# A minibinder against a bacterial cyclophilin-like domain

The target is a bacterial cyclophilin-like domain-containing protein.

Target sequence: MPTRSLGLGLFWLAGLAHMANADDQHKQPIVQKIAVQMQERLIRIVMEIDGTTLDATLEGNKTAEHFVSLLPLSLTLEDYAATEKIGDLPEKLSTQDAPAGYVPAAGDLAYYAPWGNLAIFHKNFRYSPQLVKLGHFDSGLEVLRKSGAKQVTIRRSEGEK

Starting binder: QRPPTPEENEYFDEQYAMMELKLDADVEAAGGKMSDEAYDELYDKYFKQFERQFAALMAENAQ

Folding the sequences together gives this model.
């Protein structure tokens, strides 16, 4: 057992590990700085519904950026299933680089590509192909759960009209 | 009015199946107890939405 040592190979591996660690440390601060800057640029929006305001943070994806370019919007939200309200958009959004779909959670603002509509979930639902997350509301699910069509406005938080 | 293409038929089948899953979620949210009349009203509502979307797709593709 003692004579089967890989001593020469171990010196080689130790040297490579040291170089890899130095490269990782040099790279990490730059990557973290970029990630923080991207998070600080996330867009906030406001939806007015039933005399209240609901705040949401948007995702940093191309579909969400396209959605923001359409704001401010006025639209009618209608019930679709026990899980969501939906509303028509004035145009279809780009789904470039979007995932194939996702599992929506209560509070999610999403885009359903097959119908080209905005979807606001107030209950969880199963994996939905071609559903793109746009953002998430901080609160206010009780207003969204009220039955019936709702006239709403959506705008950017800093560009309030 | 032309017949749907094979791709449009596939869209129809997929979106109809999704509508049925949404209706199942409604029945579950009502505690698994929904009258036939209440179910039929939801079905008609969701089918009209689905029908509008399918008609719009066919009109867009016909251009």
């Amino acid at each position: 057992m003692p004579t089967r040592s890989l001593g020469l190979g171990l010196f080689w591996l130790a040297g490579l590990a040291h170089m890899a660690n130095a490269d990782d440390q040099h790279k990490q601060p730059i990557v973290q700085k970029i990630a923080v800057q991207m998070q600080e640029r996330l867009i906030r929006i406001v939806m007015e519904i039933d005399g209240t305001t609901l705040d949401a943070t948007l995702e940093g994806n191309k579909t969400a950026e396209h959605f923001v370019s359409l704001l401010p919007l006025s639209l009618t939200l209608e019930d679709y299933a026990a899980t969501e309200k939906i509303g028509d958009l004035p145009e279809k959004l780009s789904t470039q680089d979007a995932p194939a779909g996702y599992v929506p959670a209560a509070g999610d603002l999403a885009y359903y590509a097959p119908w080209g509509n905005l979807a606001i979930f107030h209950k969880n639902f199963r994996y939905s192909p071609q559903l793109v997350k746009l953002g998430h509301f901080d609160s206010g699910l009780e207003v969204l759960r009220k039955s019936g069509a709702k006239q709403v406005t959506i705008r950017r938080s800093e560009g309030e009209k | 009015q032309r017949p749907p293409t094979p791709e449009e038929n596939e869209y129809f089948d997929e979106q109809y199946a999704m509508m049925e899953l949404k209706l199942d979620a409604d029945v579950e949210a009502a505690g698994g107890k929904m009258s036939d009349e209440a179910y039929d009203e939801l079905y008609d509502k969701y089918f009209k939405q689905f029908e509008r979307q399918f008609a719009a797709l066919m009109a867009e593709n016909a251009q």

All structures and effects on binding described here are computed predictions, not laboratory measurements.

## The target's Y80 and W115 surfaces

Round 1 makes the substitution K22→R in the binder's first helix, where the lysine lies against target Y80, A81 and F125 and forms a salt bridge with E84. The variant is inferior by the score, so the starting design remains the baseline. The model cannot place it with confidence. Arginine keeps the positive charge, which suggests that the size and shape of the charged group also matter.

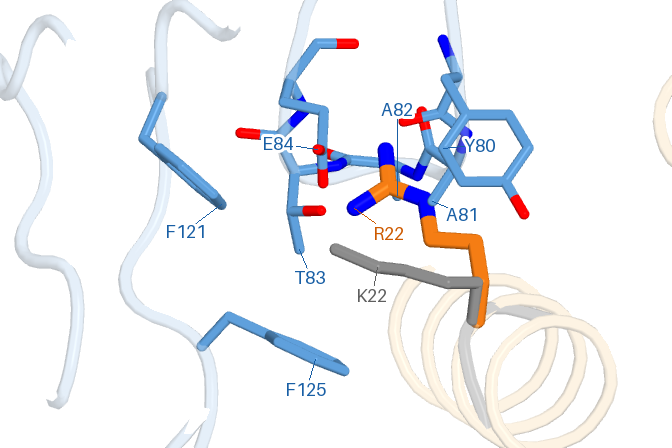
K22→R laid onto the baseline pose near target Y80, E84 and F125, with the old side chain gray, the new one orange and target residues blue. Dashes in these pictures mark polar contacts in a single prediction; the text counts only contacts that most of the models share.

Round 2 tries Q49→M in the second helix, at a glutamine resting on target W115. This is predicted to stabilize the complex greatly and becomes the baseline. Methionine keeps W115 and also reaches target Y80 and I86, while binder Q15 gains contact with target P114, and binder A25 with target F125. A flexible, nonpolar chain probably suits this hydrophobic patch better than an amide does.

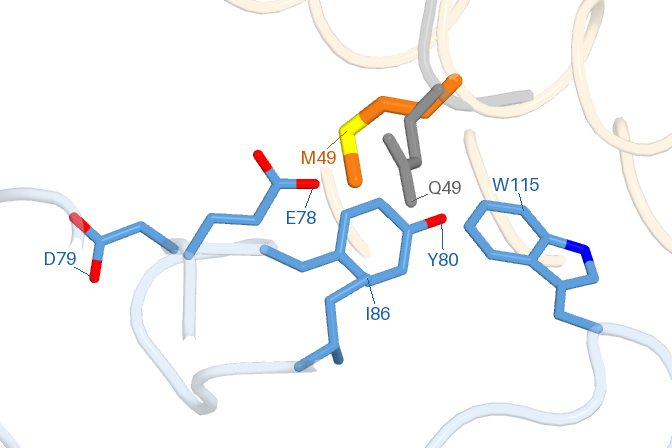
Q49→M beside target Y80, I86 and W115.

Round 3 combines M49→K + Q53→F, replacing that methionine and a glutamine one turn along that also touches target W115. By the score the pair is far inferior, and it is dropped. No reliable binding orientation emerges. A charge in the hydrophobic patch is a plausible cost, but its effect cannot be separated from that of the phenylalanine.

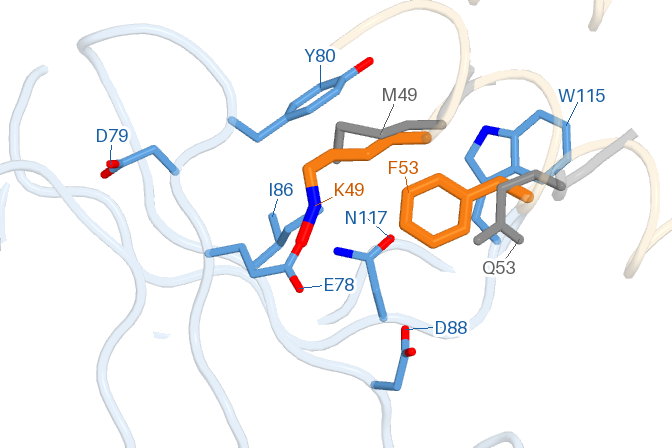
M49→K + Q53→F near target Y80, I86 and W115.

## The first helix, facing target A82, F125 and P114

In round 4, D26→Q replaces an aspartate that touches target A81 and hydrogen bonds to the backbone of A82. The prediction is a large destabilization, and the baseline stands. The binder's placement becomes uncertain. Perhaps a short carboxylate meets this backbone more readily than a longer, neutral amide.

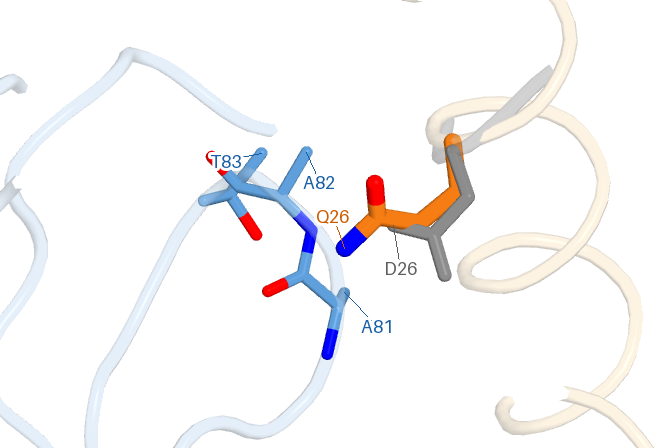
D26→Q laid onto the baseline pose beside target A81, A82 and T83.

Round 5 tests A25→L + R52→Y. The alanine sits against target F125, whereas the arginine, in the second helix, has no consistent target partner. Together the substitutions are far inferior by the score, and neither is kept. There is no dependable structure to interpret. Leucine could crowd a space sized for a methyl group, though the tyrosine may also contribute.

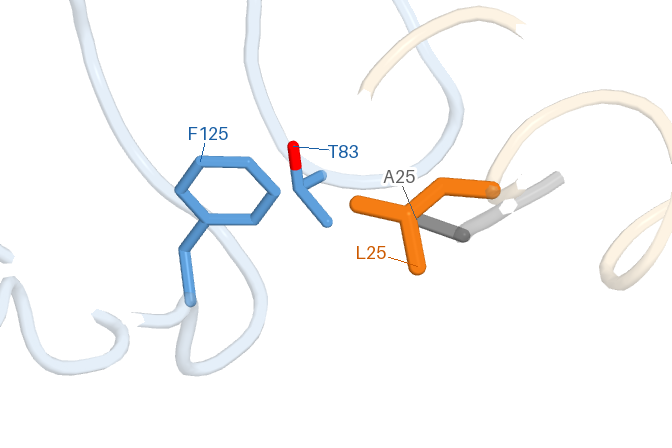
A25→L next to target T83 and F125.

Round 6 brings Y11→I near the start of the first helix, where the tyrosine lies on target P114 and hydrogen bonds to its backbone. The change is predicted to destabilize the complex severely and is discarded. Isoleucine makes no persistent contact, and binder Q15 loses its hydrogen bond to target Y112 along with its packing against Y112 and P114. The ring seems to supply a reach that a short, branched chain lacks, helping to seat the next helical turn as well.

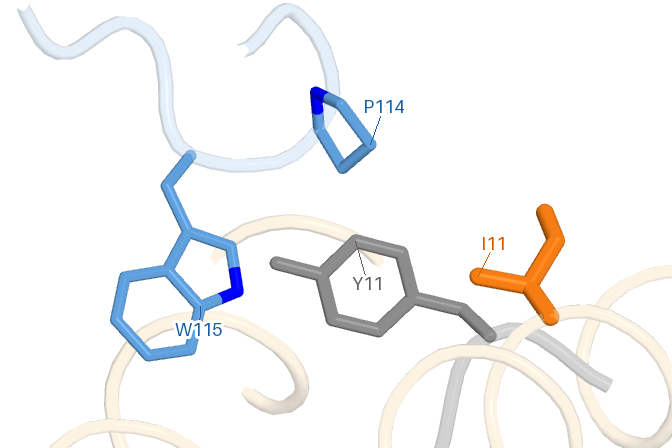
Y11→I beside target P114 and W115.

With D26→M, round 7 returns to the aspartate at target A81 and A82. This variant ranks far below the baseline by the score, so aspartate stays. The model finds no convincing arrangement. Methionine is a poor hydrogen-bond partner and, like glutamine, is longer and uncharged, which fits a preference for a compact carboxylate.

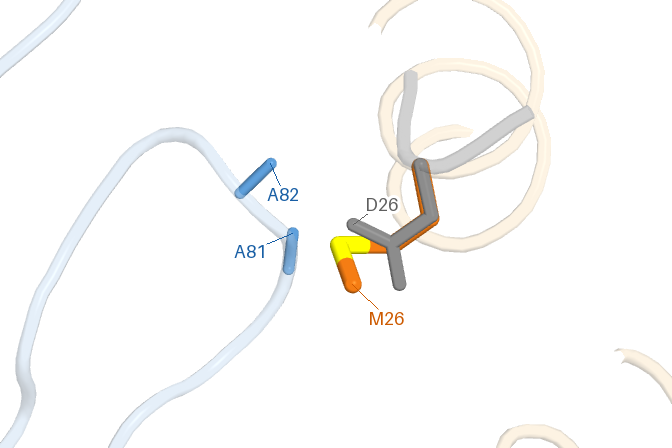
D26→M beside target A81 and A82.

## The site around target E84 and its flanks

Round 8 pairs Y11→L + K22→I, replacing the ring on target P114 and the lysine that bridges to target E84. Strong destabilization is predicted, and the baseline is unchanged. The complex is too uncertain for contacts to be assigned. Neither aliphatic side chain can make its predecessor's polar interaction, so either or both could be responsible.

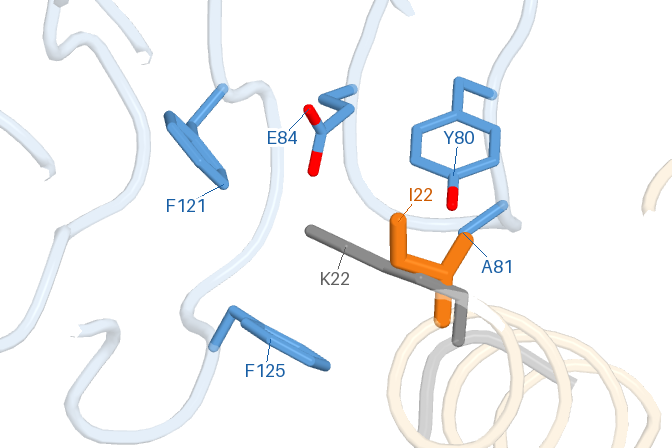
K22→I laid onto the baseline pose near target Y80, E84 and F125.

Round 9 makes K22→Q + F50→I, altering the same lysine and a second-helix phenylalanine that only grazes target W115. The result is far inferior by the score and is set aside. The binder docks differently, with its I50 against target W12 and its Q22 just brushing that residue. Loss of the salt bridge may help release the original arrangement, although this pair does not isolate it.

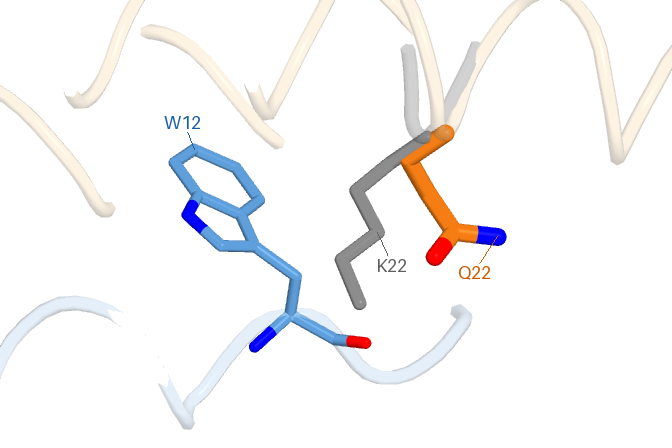
K22→Q near target W12, with the old binder laid onto the new pose.

Round 10 puts K22→M + F50→Y at those same positions, beside target E84 and W115 respectively. The combination is predicted to destabilize the complex greatly and is not carried forward. Again the docking changes: binder M22 has no stable partner, and binder Y50 meets target R126. Methionine resembles the nonpolar stem of lysine without its charge, so the missing ion pair is a possible cause, with the tyrosine's share unknown.

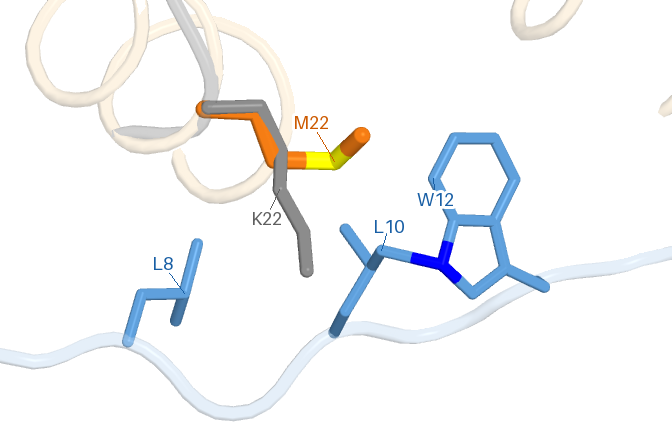
K22→M near target L8, L10 and W12, with the old binder laid onto the new pose.

In round 11, Y11→L + K22→Y replaces the binder's partners for target P114 and E84. The baseline is far superior by the score and is retained. The variant has no trustworthy placement. Tyrosine cannot form the salt bridge, and leucine may share isoleucine's limited reach at position 11, but neither explanation is tested alone here.

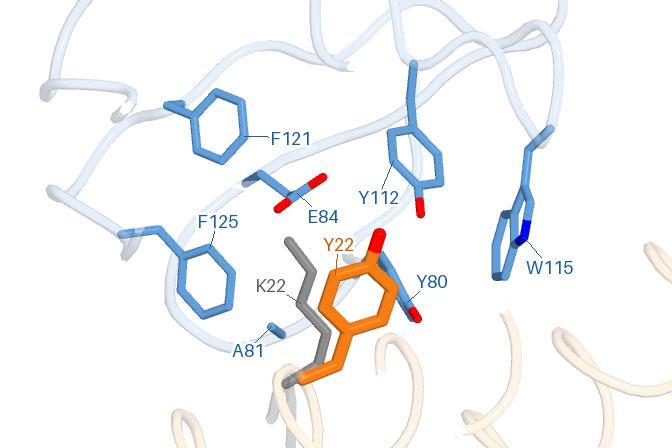
K22→Y laid onto the baseline pose among target Y80, E84, Y112, W115 and F125.

## Around target Y112, P114 and W115

Round 12 introduces Y11→W + F50→L, exchanging the tyrosine hydrogen bonded to target P114 and the phenylalanine at the fringe of target W115. The pair is predicted to stabilize the complex, and both substitutions join M49 in the baseline. Binder W11 gives up the hydrogen bond but covers both P114 and W115, while binder L50 settles against W115. The salt bridge from binder E60 to target K92, present in the starting design, also reappears. Fuller nonpolar packing around this loop probably explains the gain, though neither substitution can take sole credit.

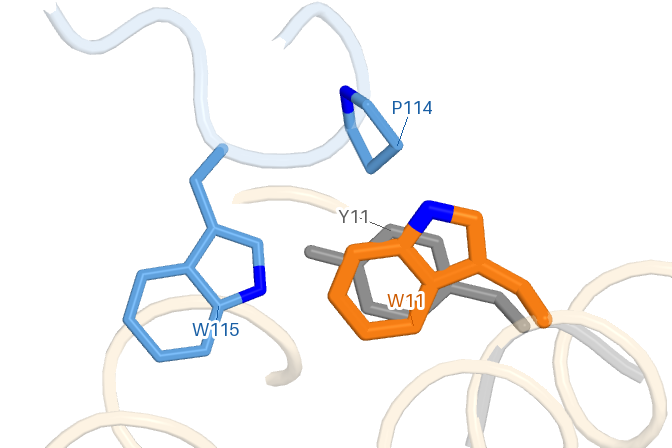
Y11→W beside target P114 and W115.

Round 13 tests Q15→Y. This first-helix glutamine hydrogen bonds to target Y112 and W115 and lies against Y112 and P114. Tyrosine is far inferior by the score, so glutamine is kept. The model no longer positions the binder reliably. A bulky ring probably cannot fit this space while reproducing the amide's hydrogen bonds.

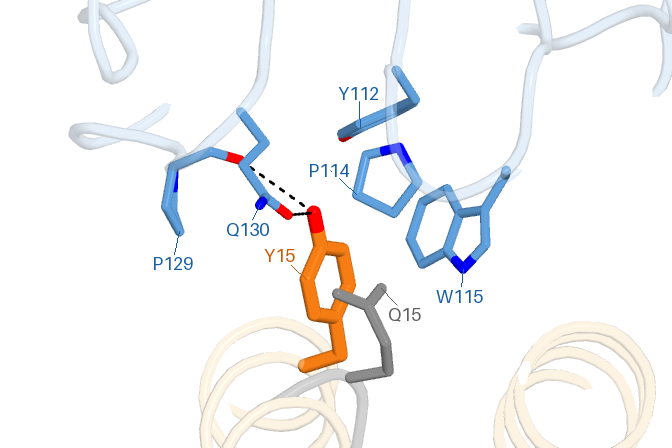
Q15→Y among target Y112, P114 and W115.

Round 14 applies K22→W to the lysine that pairs with target E84 between Y80, A81 and F125. Destabilization is predicted, and the baseline holds. Tryptophan retains the packing partners and adds target Y112 and W115, but the salt bridge is gone and binder M18 loses target F125. The added aromatic contact apparently does not repay those losses.

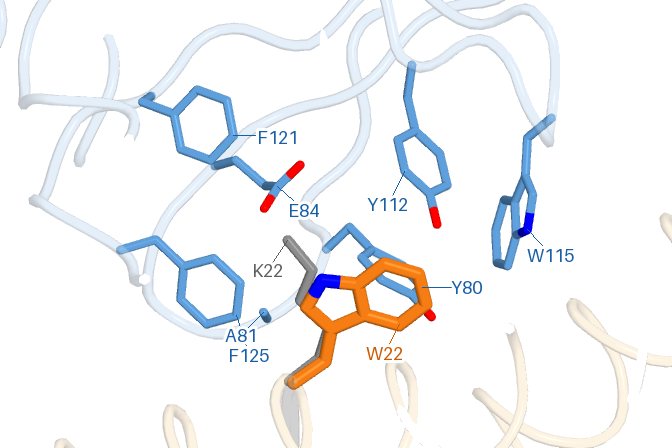
K22→W among target Y80, E84, Y112, W115 and F125.

## The target segment from D79 to T83

Round 15 repeats D26→Q on the current baseline, where the aspartate still touches target A81 and bonds to the backbone of A82. It is inferior by the score and is not adopted. This time the contacts can be read: glutamine keeps both interactions and adds packing against A82, but binder K45 loses its hydrogen bond to the backbone of target D79. The longer chain may disturb the fit nearby, so preserving the local bond seems insufficient.

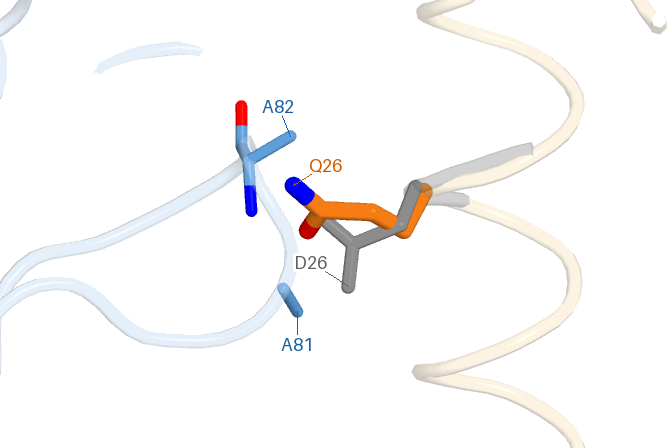
D26→Q beside target A81 and A82.

Round 16 combines A25→L + M49→S. In this baseline the alanine only skims target A82, T83 and F125, and the methionine rests on target Y80 and W115. The pair is predicted to destabilize the complex strongly and is dropped. The binder shifts, leaving neither new residue in steady contact. Serine is probably too small and polar for the patch, and leucine may add crowding, although A25→L is never tested alone.

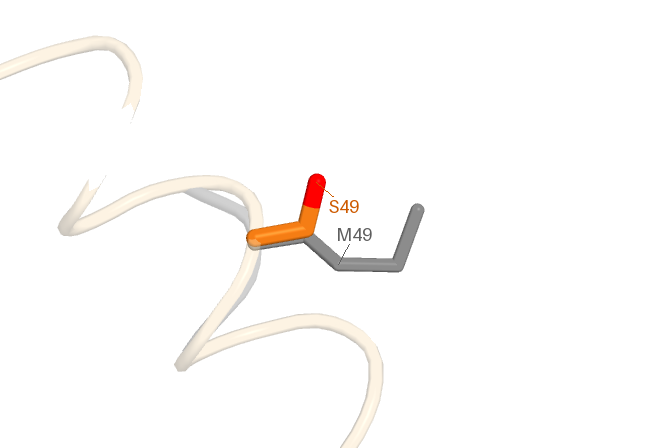
M49→S with the old binder laid onto the new pose and no target residue close enough to draw.

## What the target asks of a binder

The best design overall carries Y11→W + Q49→M + F50→L. It is far superior to the start by the score, and its interface is predicted with confidence.

Final binder: QRPPTPEENEWFDEQYAMMELKLDADVEAAGGKMSDEAYDELYDKYFKMLERQFAALMAENAQ

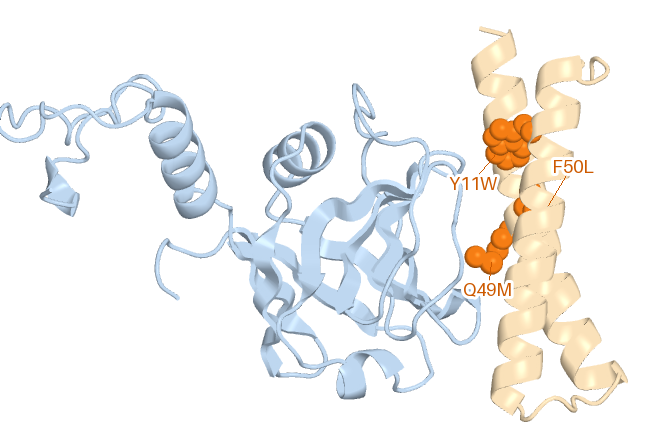
The final complex, with the target pale blue, the binder pale orange and side chains that differ from the start as orange spheres.

The predictions favor nonpolar cover for target Y80, P114 and W115. Methionine at binder position 49 has the clearest support, since it gives a large gain on its own. An aromatic ring appears to suit position 11, where tryptophan is favored in combination with leucine at 50.

They also favor closely fitted polar groups on the binder: lysine at 22 for target E84, glutamine at 15 for target Y112 and W115, and aspartate at 26 for the backbone of target A82. Binder M18, L21, K45, Y46, Q53 and E60 complete the modelled interface, but none is varied alone, so their preferences remain open.

The changes to avoid, on these predictions, are replacing binder K22, even with arginine, lengthening position 26, putting a bulky ring at 15, and using a branched aliphatic chain at 11. Evidence from paired substitutions argues more tentatively against enlarging position 25 or placing a charged or small polar residue at 49. Extra contact is not favored in itself: at positions 22 and 26, larger side chains touch more of the target yet are inferior by the score, and in each case a polar interaction is lost.